Scientist: What is the target, and where does the binder sit on it?

Colleague: The target is immunity protein Imm1 from Pseudonocardiaceae, possibly a single domain of it. The site spans strands and loops, mixing acidic side chains with hydrophobic ones. Against it lies a three-helix minibinder of 63 residues. Every structure and every effect on binding here is computed, not measured.

Scientist: The target sequence is: MSFTAVWPINDPDDTEAADELTVESPDDVDALLSRLAEPGAGPAVIEHQERPLMDDTEGLLGEPGQTKIPDHDVAAAIHDGYGYLTYADPDHDYSTLAGEAASPEYRSDYVDYPAGAGVSVETLALALKDFLTTAQRPTCVEWQTA

The starting binder is: RRRLEKLEDGLASMMPYASEEDAERFYRVIVRIEEIIPSLSPEEIAVAVRAVKSLIREYWRRR

The predicted pose of the binder on its target:
């Protein structure tokens, strides 16, 4: 079981900076979150390697039916000391964590997290470790419609 | 839908910093989104969002 995480780095000296990590173990989840906590790291777009691909039915990336895309939409971030996670797959509508009331809104160019959606970094780590082993929406956390 | 419109804006913001080839691809995706968004169901919007996020993710991996 593994997932890959890819994220941009907001670096004024390199506007195209980005990074990636292949997560194959619980320790790799902890490493990922340490890297996402670094200044300038944007939300990571995550793809689980055990989930199936699907067709790009609207032909956004090429001819309809010619391009395969992930069947799920998962993005994780660390911001202001809080962990954030959005999730969608064929069985779950787009959702964000139901987190701590004090957690701030976090906006990026490609995903937003509403105020109150942040959890502790430890709780986010547990969610991603669950996702690593099951390839399913984590059940150790609470979700709200995003 | 709001999520897909946000990604459209995100692609547009990346274009000035991308290679000519990547900027051209982002532009074509933006045009395609504008053509189809009025007729998309919620399920089709979710698939489109997955496709655009896949594009952005692959763009980052090539940098």
């Amino acid at each position: 079981m593994s997932f890959t995480a890819v994220w941009p780095i907001n670096d004024p000296d390199d506007t195209e900076a980005a990074d990636e990590l292949t997560v194959e173990s619980p320790d790799d989840v902890d490493a990922l979150l340490s890297r996402l906590a670094e200044p300038g790291a944007g939300p990571a777009v995550i793809e689980h390697q055990e989930r199936p691909l699907m067709d790009d039915t609207e032909g956004l990336l090429g001819e309809p039916g010619q391009t395969k895309i992930p069947d799920h939409d998962v993005a994780a971030a660390i911001h202001d000391g809080y962990g954030y996670l959005t999730y969608a797959d064929p069985d779950h509508d787009y959702s964000t964590l139901a987190g701590e009331a004090a957690s701030p809104e976090y906006r990026s160019d490609y995903v937003d997290y509403p105020a109150g959606a942040g959890v502790s970094v430890e709780t986010l780590a547990l969610a991603l470790k669950d996702f690593l082993t099951t390839a399913q929406r984590p059940t150790c956390v609470e979700w709200q419609t995003a | 839908r709001r999520r897909l419109e946000k990604l459209e804006d995100g692609l547009a913001s990346m274009m000035p910093y991308a290679s000519e080839e990547d900027a051209e691809r982002f532009y074509r995706v933006i045009v395609r989104i504008e053509e189809i968004i009025p007729s998309l169901s919620p399920e089709e919007i979710a698939v489109a969002v997955r496709a655009v996020k896949s594009l952005i993710r692959e763009y980052w991996r090539r940098r």

Each round is compared with the incumbent, the best design so far. In helix 1, binder Ser13 grazes target Asp109. True or false: p.Ser13Gln would cost some binding.

Colleague: False; binding is predicted to be retained, and the starting design remains the incumbent. Glutamine is longer but still only grazes target Asp109, so it seems to add little.

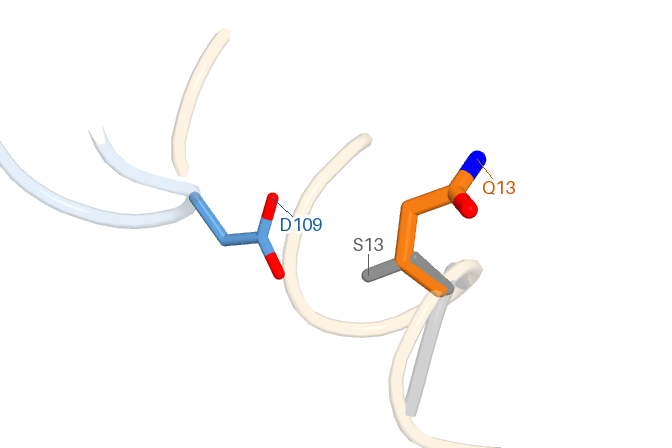
The p.Ser13Gln site by target Asp109, with the old side chain gray, the new one orange and target residues blue. Here and below, any dashes link polar atoms that lie close in one sampled model; the text counts only contacts that most of the models share.

Scientist: Binder Val29 in helix 2 brushes target Leu60, while Lys53 in helix 3 forms a salt bridge with target Asp73. Does p.Val29Met/p.Lys53Ala strengthen binding?

Colleague: No, predicted binding gets weaker, so both are dropped. Met29 rests against target Leu60, but Ala53 hardly reaches target Asp73, which pairs with binder Arg3 instead. Losing lysine's reach and charge may hurt, though the two mutations cannot be separated.

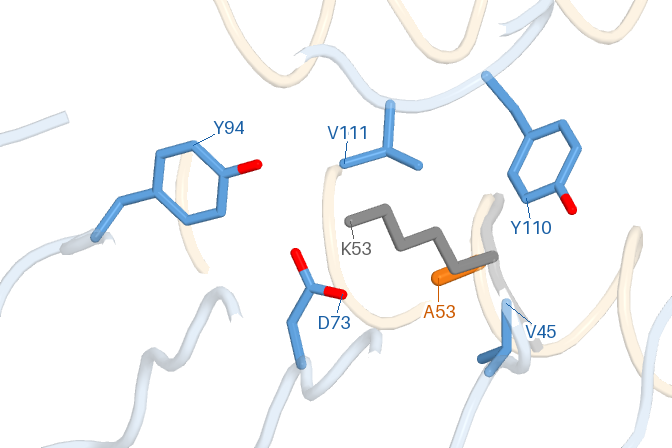
The p.Lys53Ala site with target Val45, Asp73 and Tyr110.

Scientist: Binder Arg57 in helix 3 hydrogen-bonds to target Thr4 and the Val45 backbone, lies against Val6 and pairs with Glu47. I propose that p.Arg57Ala would impair recognition. True?

Colleague: Not true; modelled recognition stays steady, and the incumbent stands. Ala57 keeps only a contact with target Val45. Perhaps arginine's polar bonds barely repay the cost of shedding water and immobilizing a flexible side chain.

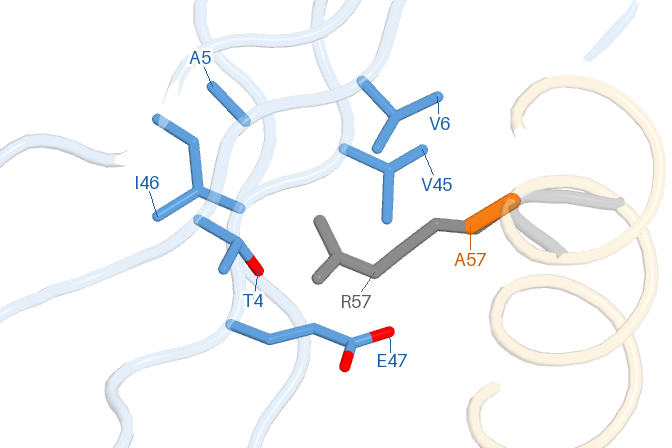
The p.Arg57Ala site with target Thr4, Val6, Val45 and Glu47.

Scientist: Binder Ser54 in helix 3 lightly touches target Leu61, Ile69 and Pro70. Is p.Ser54His deleterious to binding?

Colleague: No, it is predicted to be neutral, and is not kept. His54 hydrogen-bonds to target Glu47 and leans on Pro70. The contacts do not explain why this brings no gain.

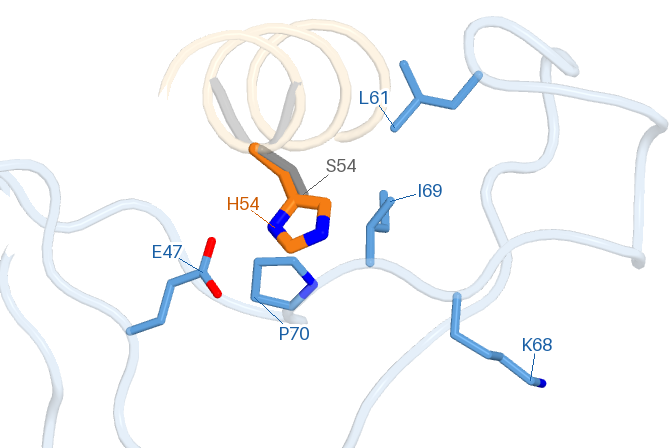
The p.Ser54His site with target Glu47, Leu61, Ile69 and Pro70.

Scientist: Binder Arg25 in helix 2 hydrogen-bonds to the backbone of target Leu61. Does p.Arg25Glu improve binding, or is it a liability?

Colleague: Neither; it is computed to be neutral, so arginine stays. Glu25 has no lasting contact with the target, which suggests that the hydrogen bond is dispensable.

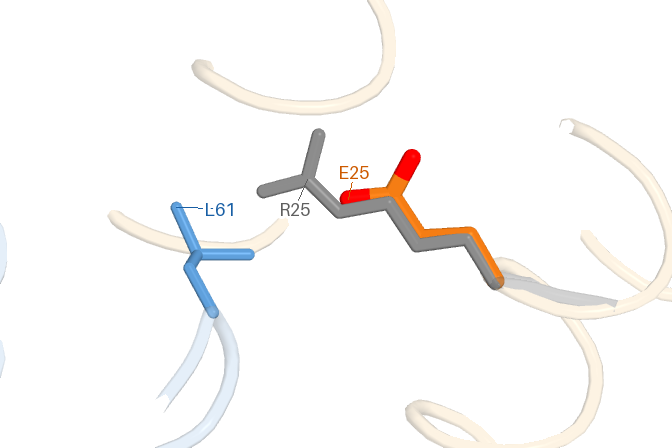
The p.Arg25Glu site with target Leu61.

Scientist: Back to binder Lys53 and its salt bridge with target Asp73. True or false: p.Lys53Trp would cost some binding.

Colleague: True, some predicted binding is lost, and lysine stays. Trp53 touches target Val45, Asp73, Tyr110 and Val111 but cannot form the bridge. Binder Arg3 pairs with that aspartate, while binder Arg57 loses contacts with target Thr4. The bulky, neutral ring may fit this acidic spot poorly and disturb its neighbours.

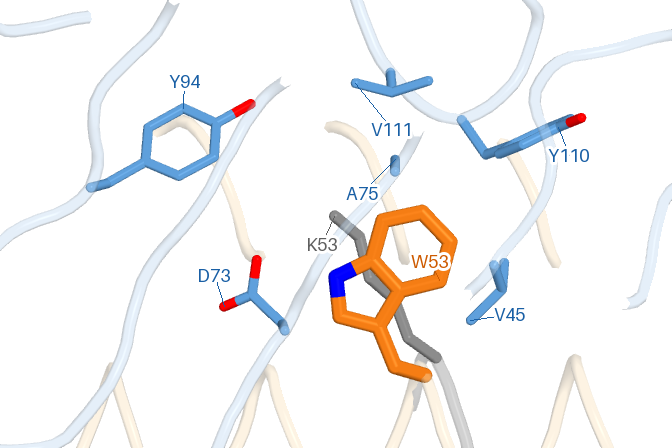
The p.Lys53Trp site with target Val45, Asp73, Tyr110 and Val111.

Scientist: Binder Arg3 in helix 1 lies against target Tyr94, and binder Tyr59 in helix 3 skims target Glu16. Does p.Arg3Phe/p.Tyr59Asn strengthen binding?

Colleague: No, modelled binding weakens, and the pair is discarded. Phe3 still meets target Tyr94, while Asn59 makes no stable contact. Removing a positive charge near an acidic surface could matter, as could asparagine's low helix propensity.

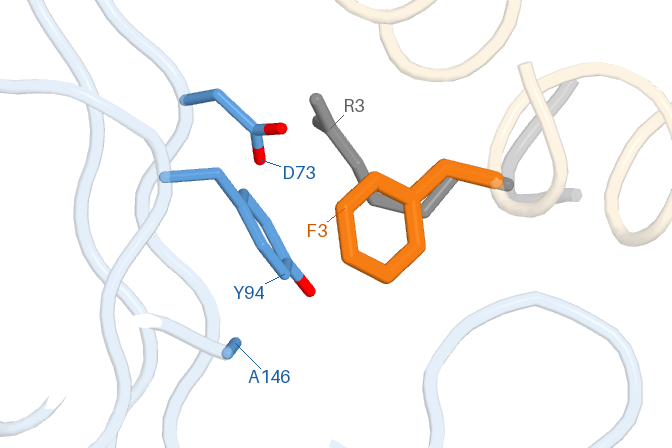
The p.Arg3Phe site with target Asp73 and Tyr94.

Scientist: Binder Arg32 in helix 2 hydrogen-bonds to the target's Glu58 backbone and rests on Leu60, which binder Ala48 in helix 3 just reaches. Would p.Arg32Phe/p.Ala48Ile impair recognition?

Colleague: Yes, recognition is predicted to suffer, so neither is kept. Both new side chains meet target Leu60, and Phe32 also touches target Glu58, without the hydrogen bond. Binder Ile36 and Leu40 lose their hold on that glutamate, so the pair may fit this target loop less well.

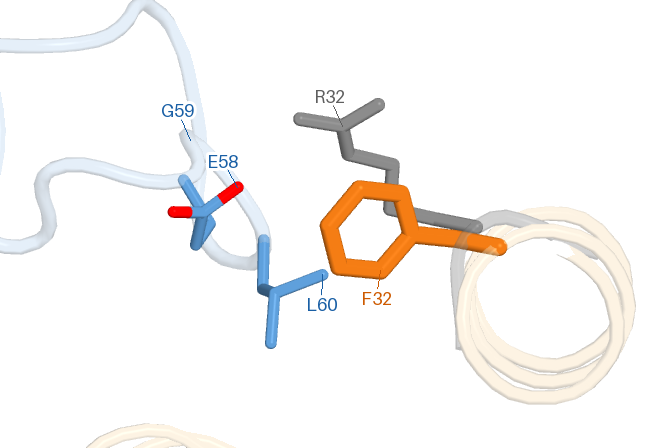
The p.Arg32Phe site with target Glu58, Gly59 and Leu60.

Scientist: Binder Ile33 in helix 2 makes only glancing contact with target Leu60. Is p.Ile33Leu deleterious?

Colleague: No, it is neutral in the predictions, and the incumbent holds. Leu33 sits more fully against target Leu60, but exchanging such similar hydrophobic side chains probably changes little.

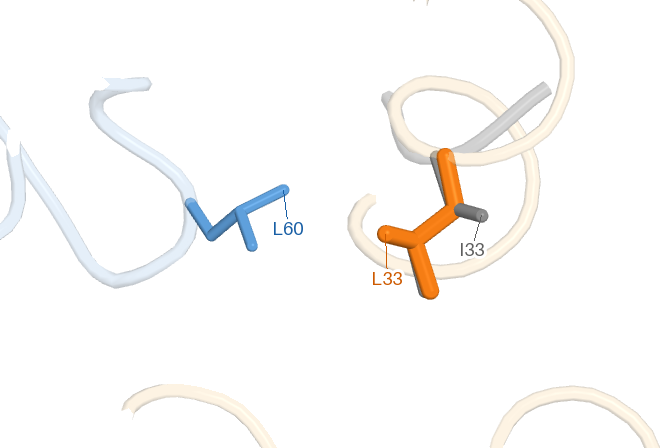
The p.Ile33Leu site with target Leu60.

Scientist: Binder Trp60 in helix 3 nestles among target Val6, Trp7, Pro8, Ala18, Val45 and Tyr110, and binder Lys53 pairs with target Asp73. Does p.Lys53Ile/p.Trp60Glu improve binding, or is it a liability?

Colleague: It is a predicted liability and is dropped. Ile53 touches target Asp73 without a bridge, and Glu60 retains only target Val6 and Ala18. A carboxylate probably suits that hydrophobic patch badly, although either mutation could contribute.

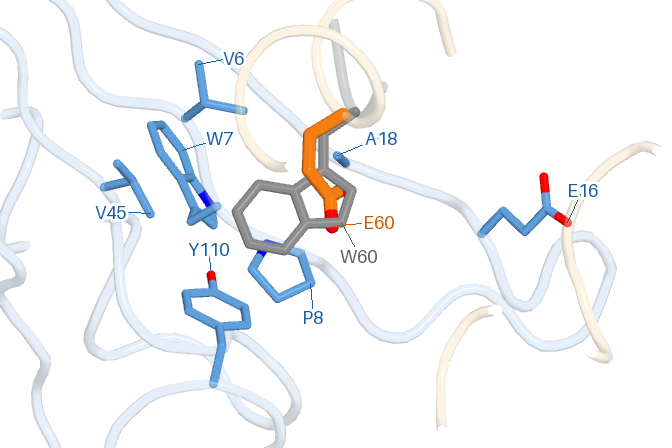
The p.Trp60Glu site with target Val6, Trp7, Pro8, Ala18 and Val45.

Scientist: Binder Arg50 in helix 3 lies along target Asp71, His72 and Asp89. True or false: p.Arg50Tyr would cost some binding.

Colleague: False; computed binding is retained, and the incumbent is unchanged. Tyr50 spreads over target Met54 and the stretch from Pro70 to Asp73. The arginine has no salt bridge despite its acidic neighbours, so a ring may replace its packing adequately.

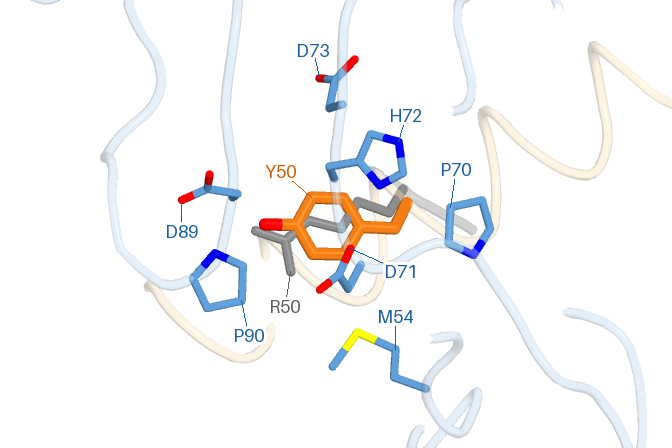
The p.Arg50Tyr site with target Met54, Pro70, Asp71, His72 and Asp73.

Scientist: Now take binder Trp60 alone, in its hydrophobic patch on the target's strands. Does p.Trp60Met strengthen binding?

Colleague: No, predicted binding stays about the same, so tryptophan remains. Met60 keeps target Val6, Trp7, Pro8 and Val45, giving up Ala18 and Tyr110. A sizeable nonpolar side chain seems sufficient here, even without a ring.

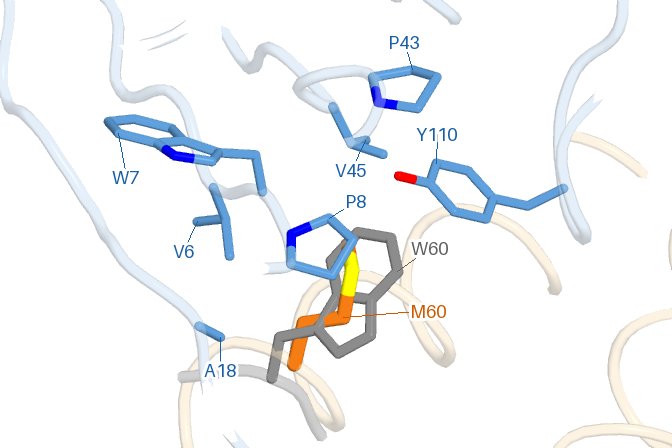
The p.Trp60Met site with target Val6, Trp7, Pro8 and Val45.

Scientist: Leu40, in a binder loop, rests on target Glu58, and binder Tyr59 skims target Glu16. I propose that p.Leu40Lys/p.Tyr59Arg would impair recognition. True?

Colleague: True, modelled recognition is impaired, and both are dropped. Lys40 forms a salt bridge with target Glu58, and Arg59 forms one with target Glu16, but binder Ile36 loses its target contact. Salt bridges often gain little in water, so these may not make up for lost packing.

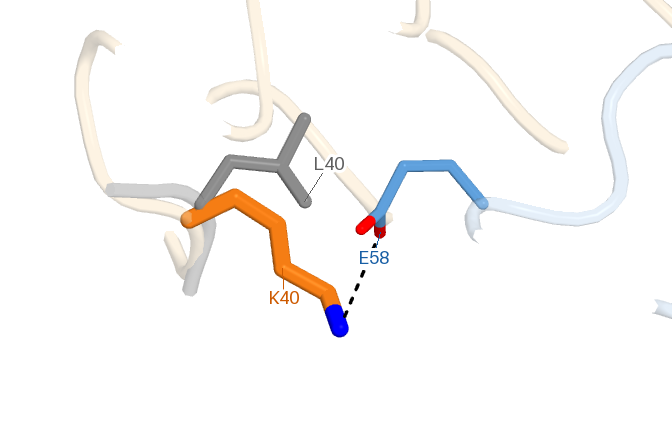
The p.Leu40Lys site with target Glu58.

Scientist: Binder Ile56 in helix 3 brushes target Tyr110, and binder Arg57 still engages target Thr4, Val6, Val45 and Glu47. Is p.Ile56Leu/p.Arg57Ala deleterious?

Colleague: No, it is predicted to be advantageous, and this design becomes the incumbent. Leu56 settles against target Tyr110, and Ala57 against target Val45. Binder Ile33 also gains contact with target Leu60. Since p.Arg57Ala alone is neutral, leucine probably supplies the gain, by itself or together with alanine. Its shape may reach the ring better, and it favors helices more than isoleucine does.

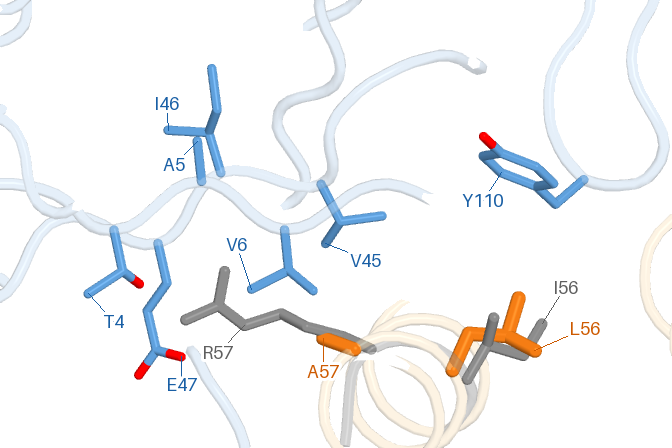
The p.Ile56Leu/p.Arg57Ala sites with target Thr4, Val45, Glu47 and Tyr110.

Scientist: On that incumbent, Ser13 grazes target Asp109 and Leu40 rests on target Glu58. Does p.Ser13Arg/p.Leu40Glu improve binding, or is it a liability?

Colleague: It is a computed liability, so neither carries forward. Arg13 forms a salt bridge with target Asp109, but Glu40 has no steady partner and may be repelled by target Glu58. Both rounds that put a charge at binder position 40 fare worse, though each includes another mutation.

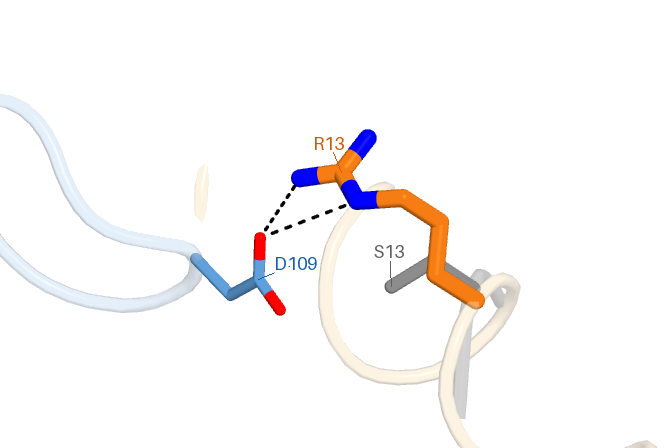
The p.Ser13Arg site with target Asp109.

Scientist: Binder Lys6 in helix 1 hydrogen-bonds to the target's Ser108 backbone, lies along Tyr110 and Val111, and pairs with Asp112. Binder Lys53 pairs with target Asp73. True or false: p.Lys6Val/p.Lys53Arg would cost binding.

Colleague: True, and the predicted loss is large, so the incumbent stays. Val6 keeps only target Tyr110. Arg53 preserves the bridge and adds a hydrogen bond to that tyrosine's backbone. This points to the loss of Lys6, since valine lacks its length and charge, but no round isolates it.

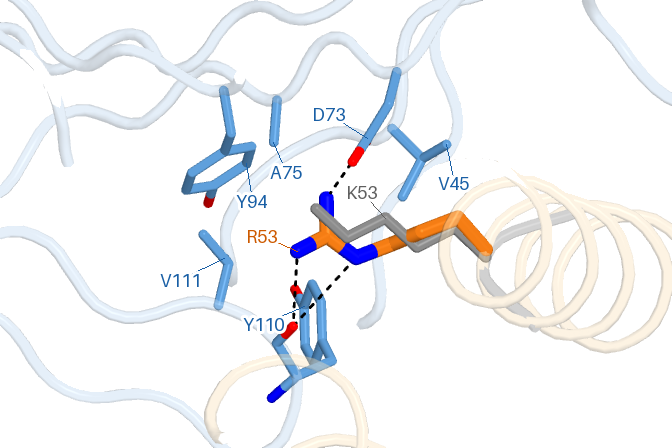
The p.Lys53Arg site with target Val45, Asp73 and Tyr110.

Scientist: Binder Glu44 in helix 3 sits against the like-charged target Glu58, and binder Lys53 still bridges to target Asp73. Does p.Glu44Arg/p.Lys53Val strengthen binding?

Colleague: No, expected binding is about the same, and the pair is not adopted. Arg44 forms a salt bridge with target Glu58. Val53 touches target Val45 and Asp73, and binder Arg3 again pairs with the aspartate. Turning repulsion into attraction may offset the loss of lysine, or valine may simply be tolerated.

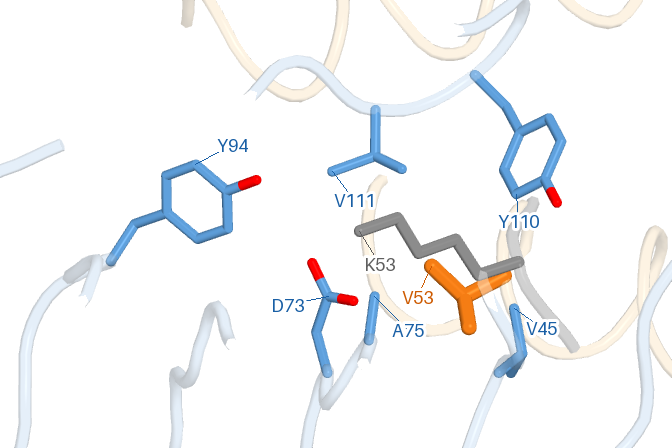
The p.Lys53Val site with target Val45, Asp73 and Tyr110.

Scientist: Binder Ala51 in helix 3 is tucked against target Leu60, Leu61 and Ile69, while binder Arg32 holds the target's Glu58 backbone and Leu60. Would p.Arg32Tyr/p.Ala51Lys impair recognition?

Colleague: Yes, predicted recognition is severely impaired, and both are discarded. Tyr32 hydrogen-bonds to the target's Leu60 backbone instead. Lys51 reaches a salt bridge with target Asp56 but leaves Leu60. A long, charged side chain probably crowds this hydrophobic spot, though the other round with a ring at binder position 32 also fares worse.

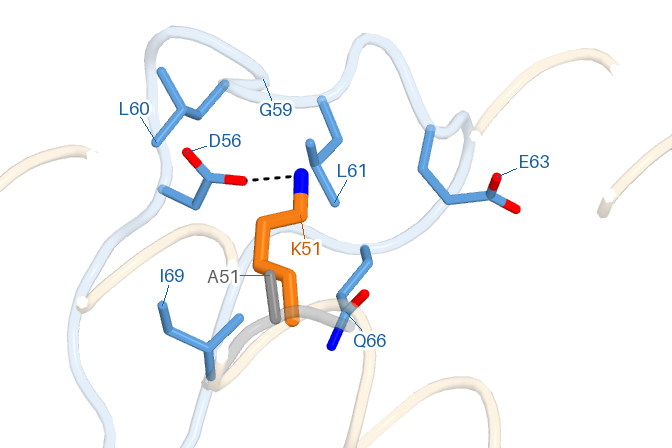
The p.Ala51Lys site with target Asp56, Leu60, Leu61 and Ile69.

Scientist: Binder Gly10 in helix 1 scarcely reaches target Asp109. Is p.Gly10Tyr deleterious?

Colleague: No, it is modelled as advantageous and joins the incumbent. Tyr10 lies against target Asp109 and Tyr110, although binder Leu56 loses contact with the latter. The ring probably covers surface that glycine leaves open, and replacing glycine may also steady the helix.

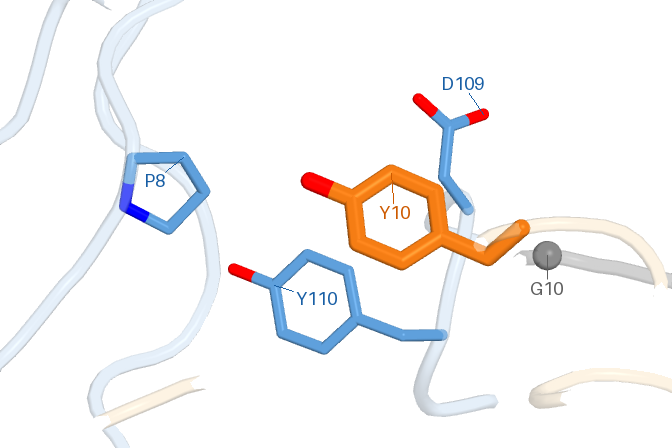
The p.Gly10Tyr site with target Pro8, Asp109 and Tyr110.

Scientist: Which design is best overall?

Colleague: The one carrying p.Gly10Tyr/p.Ile56Leu/p.Arg57Ala. It is predicted to be far better than the start, and its interface is modelled with confidence. Its sequence is: RRRLEKLEDYLASMMPYASEEDAERFYRVIVRIEEIIPSLSPEEIAVAVRAVKSLLAEYWRRR

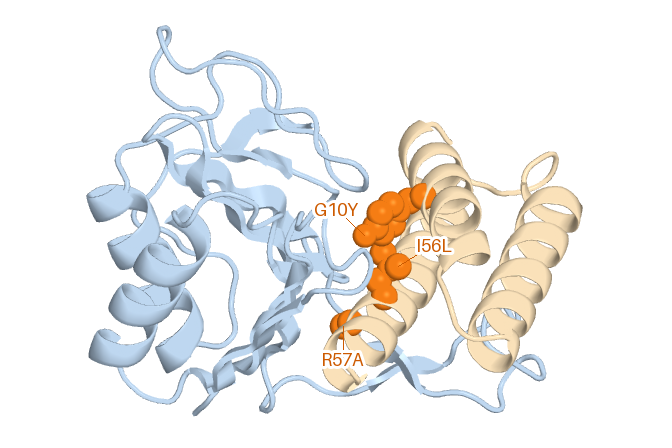
The final complex, with the target pale blue, the binder pale orange and side chains that differ from the start as orange spheres.

Scientist: So what does this target want from a binder?

Colleague: The predictions favor added packing around target Asp109 and Tyr110. Tyrosine at binder position 10 is the clearest case. Leucine at 56 with alanine at 57 is also favored, although the leucine's contact does not persist beside Tyr10.

They also favor keeping a large nonpolar side chain at binder position 60, tryptophan or methionine, for the patch around target Val6 and Val45. Lysine at binder position 53 suits target Asp73, though valine is tolerated alongside Arg44. Paired mutations suggest, less firmly, keeping binder Lys6 for target Asp112, a small Ala51 against the target's Leu60 and Leu61, and binder Arg32 and Leu40 along that same loop.

The predictions argue against tryptophan at binder position 53 and, on paired evidence, against valine at 6, rings at 32 and charges at 40, 51 or 60. Extra salt bridges or hydrogen bonds are no assurance of stronger predicted binding, even on this acidic surface.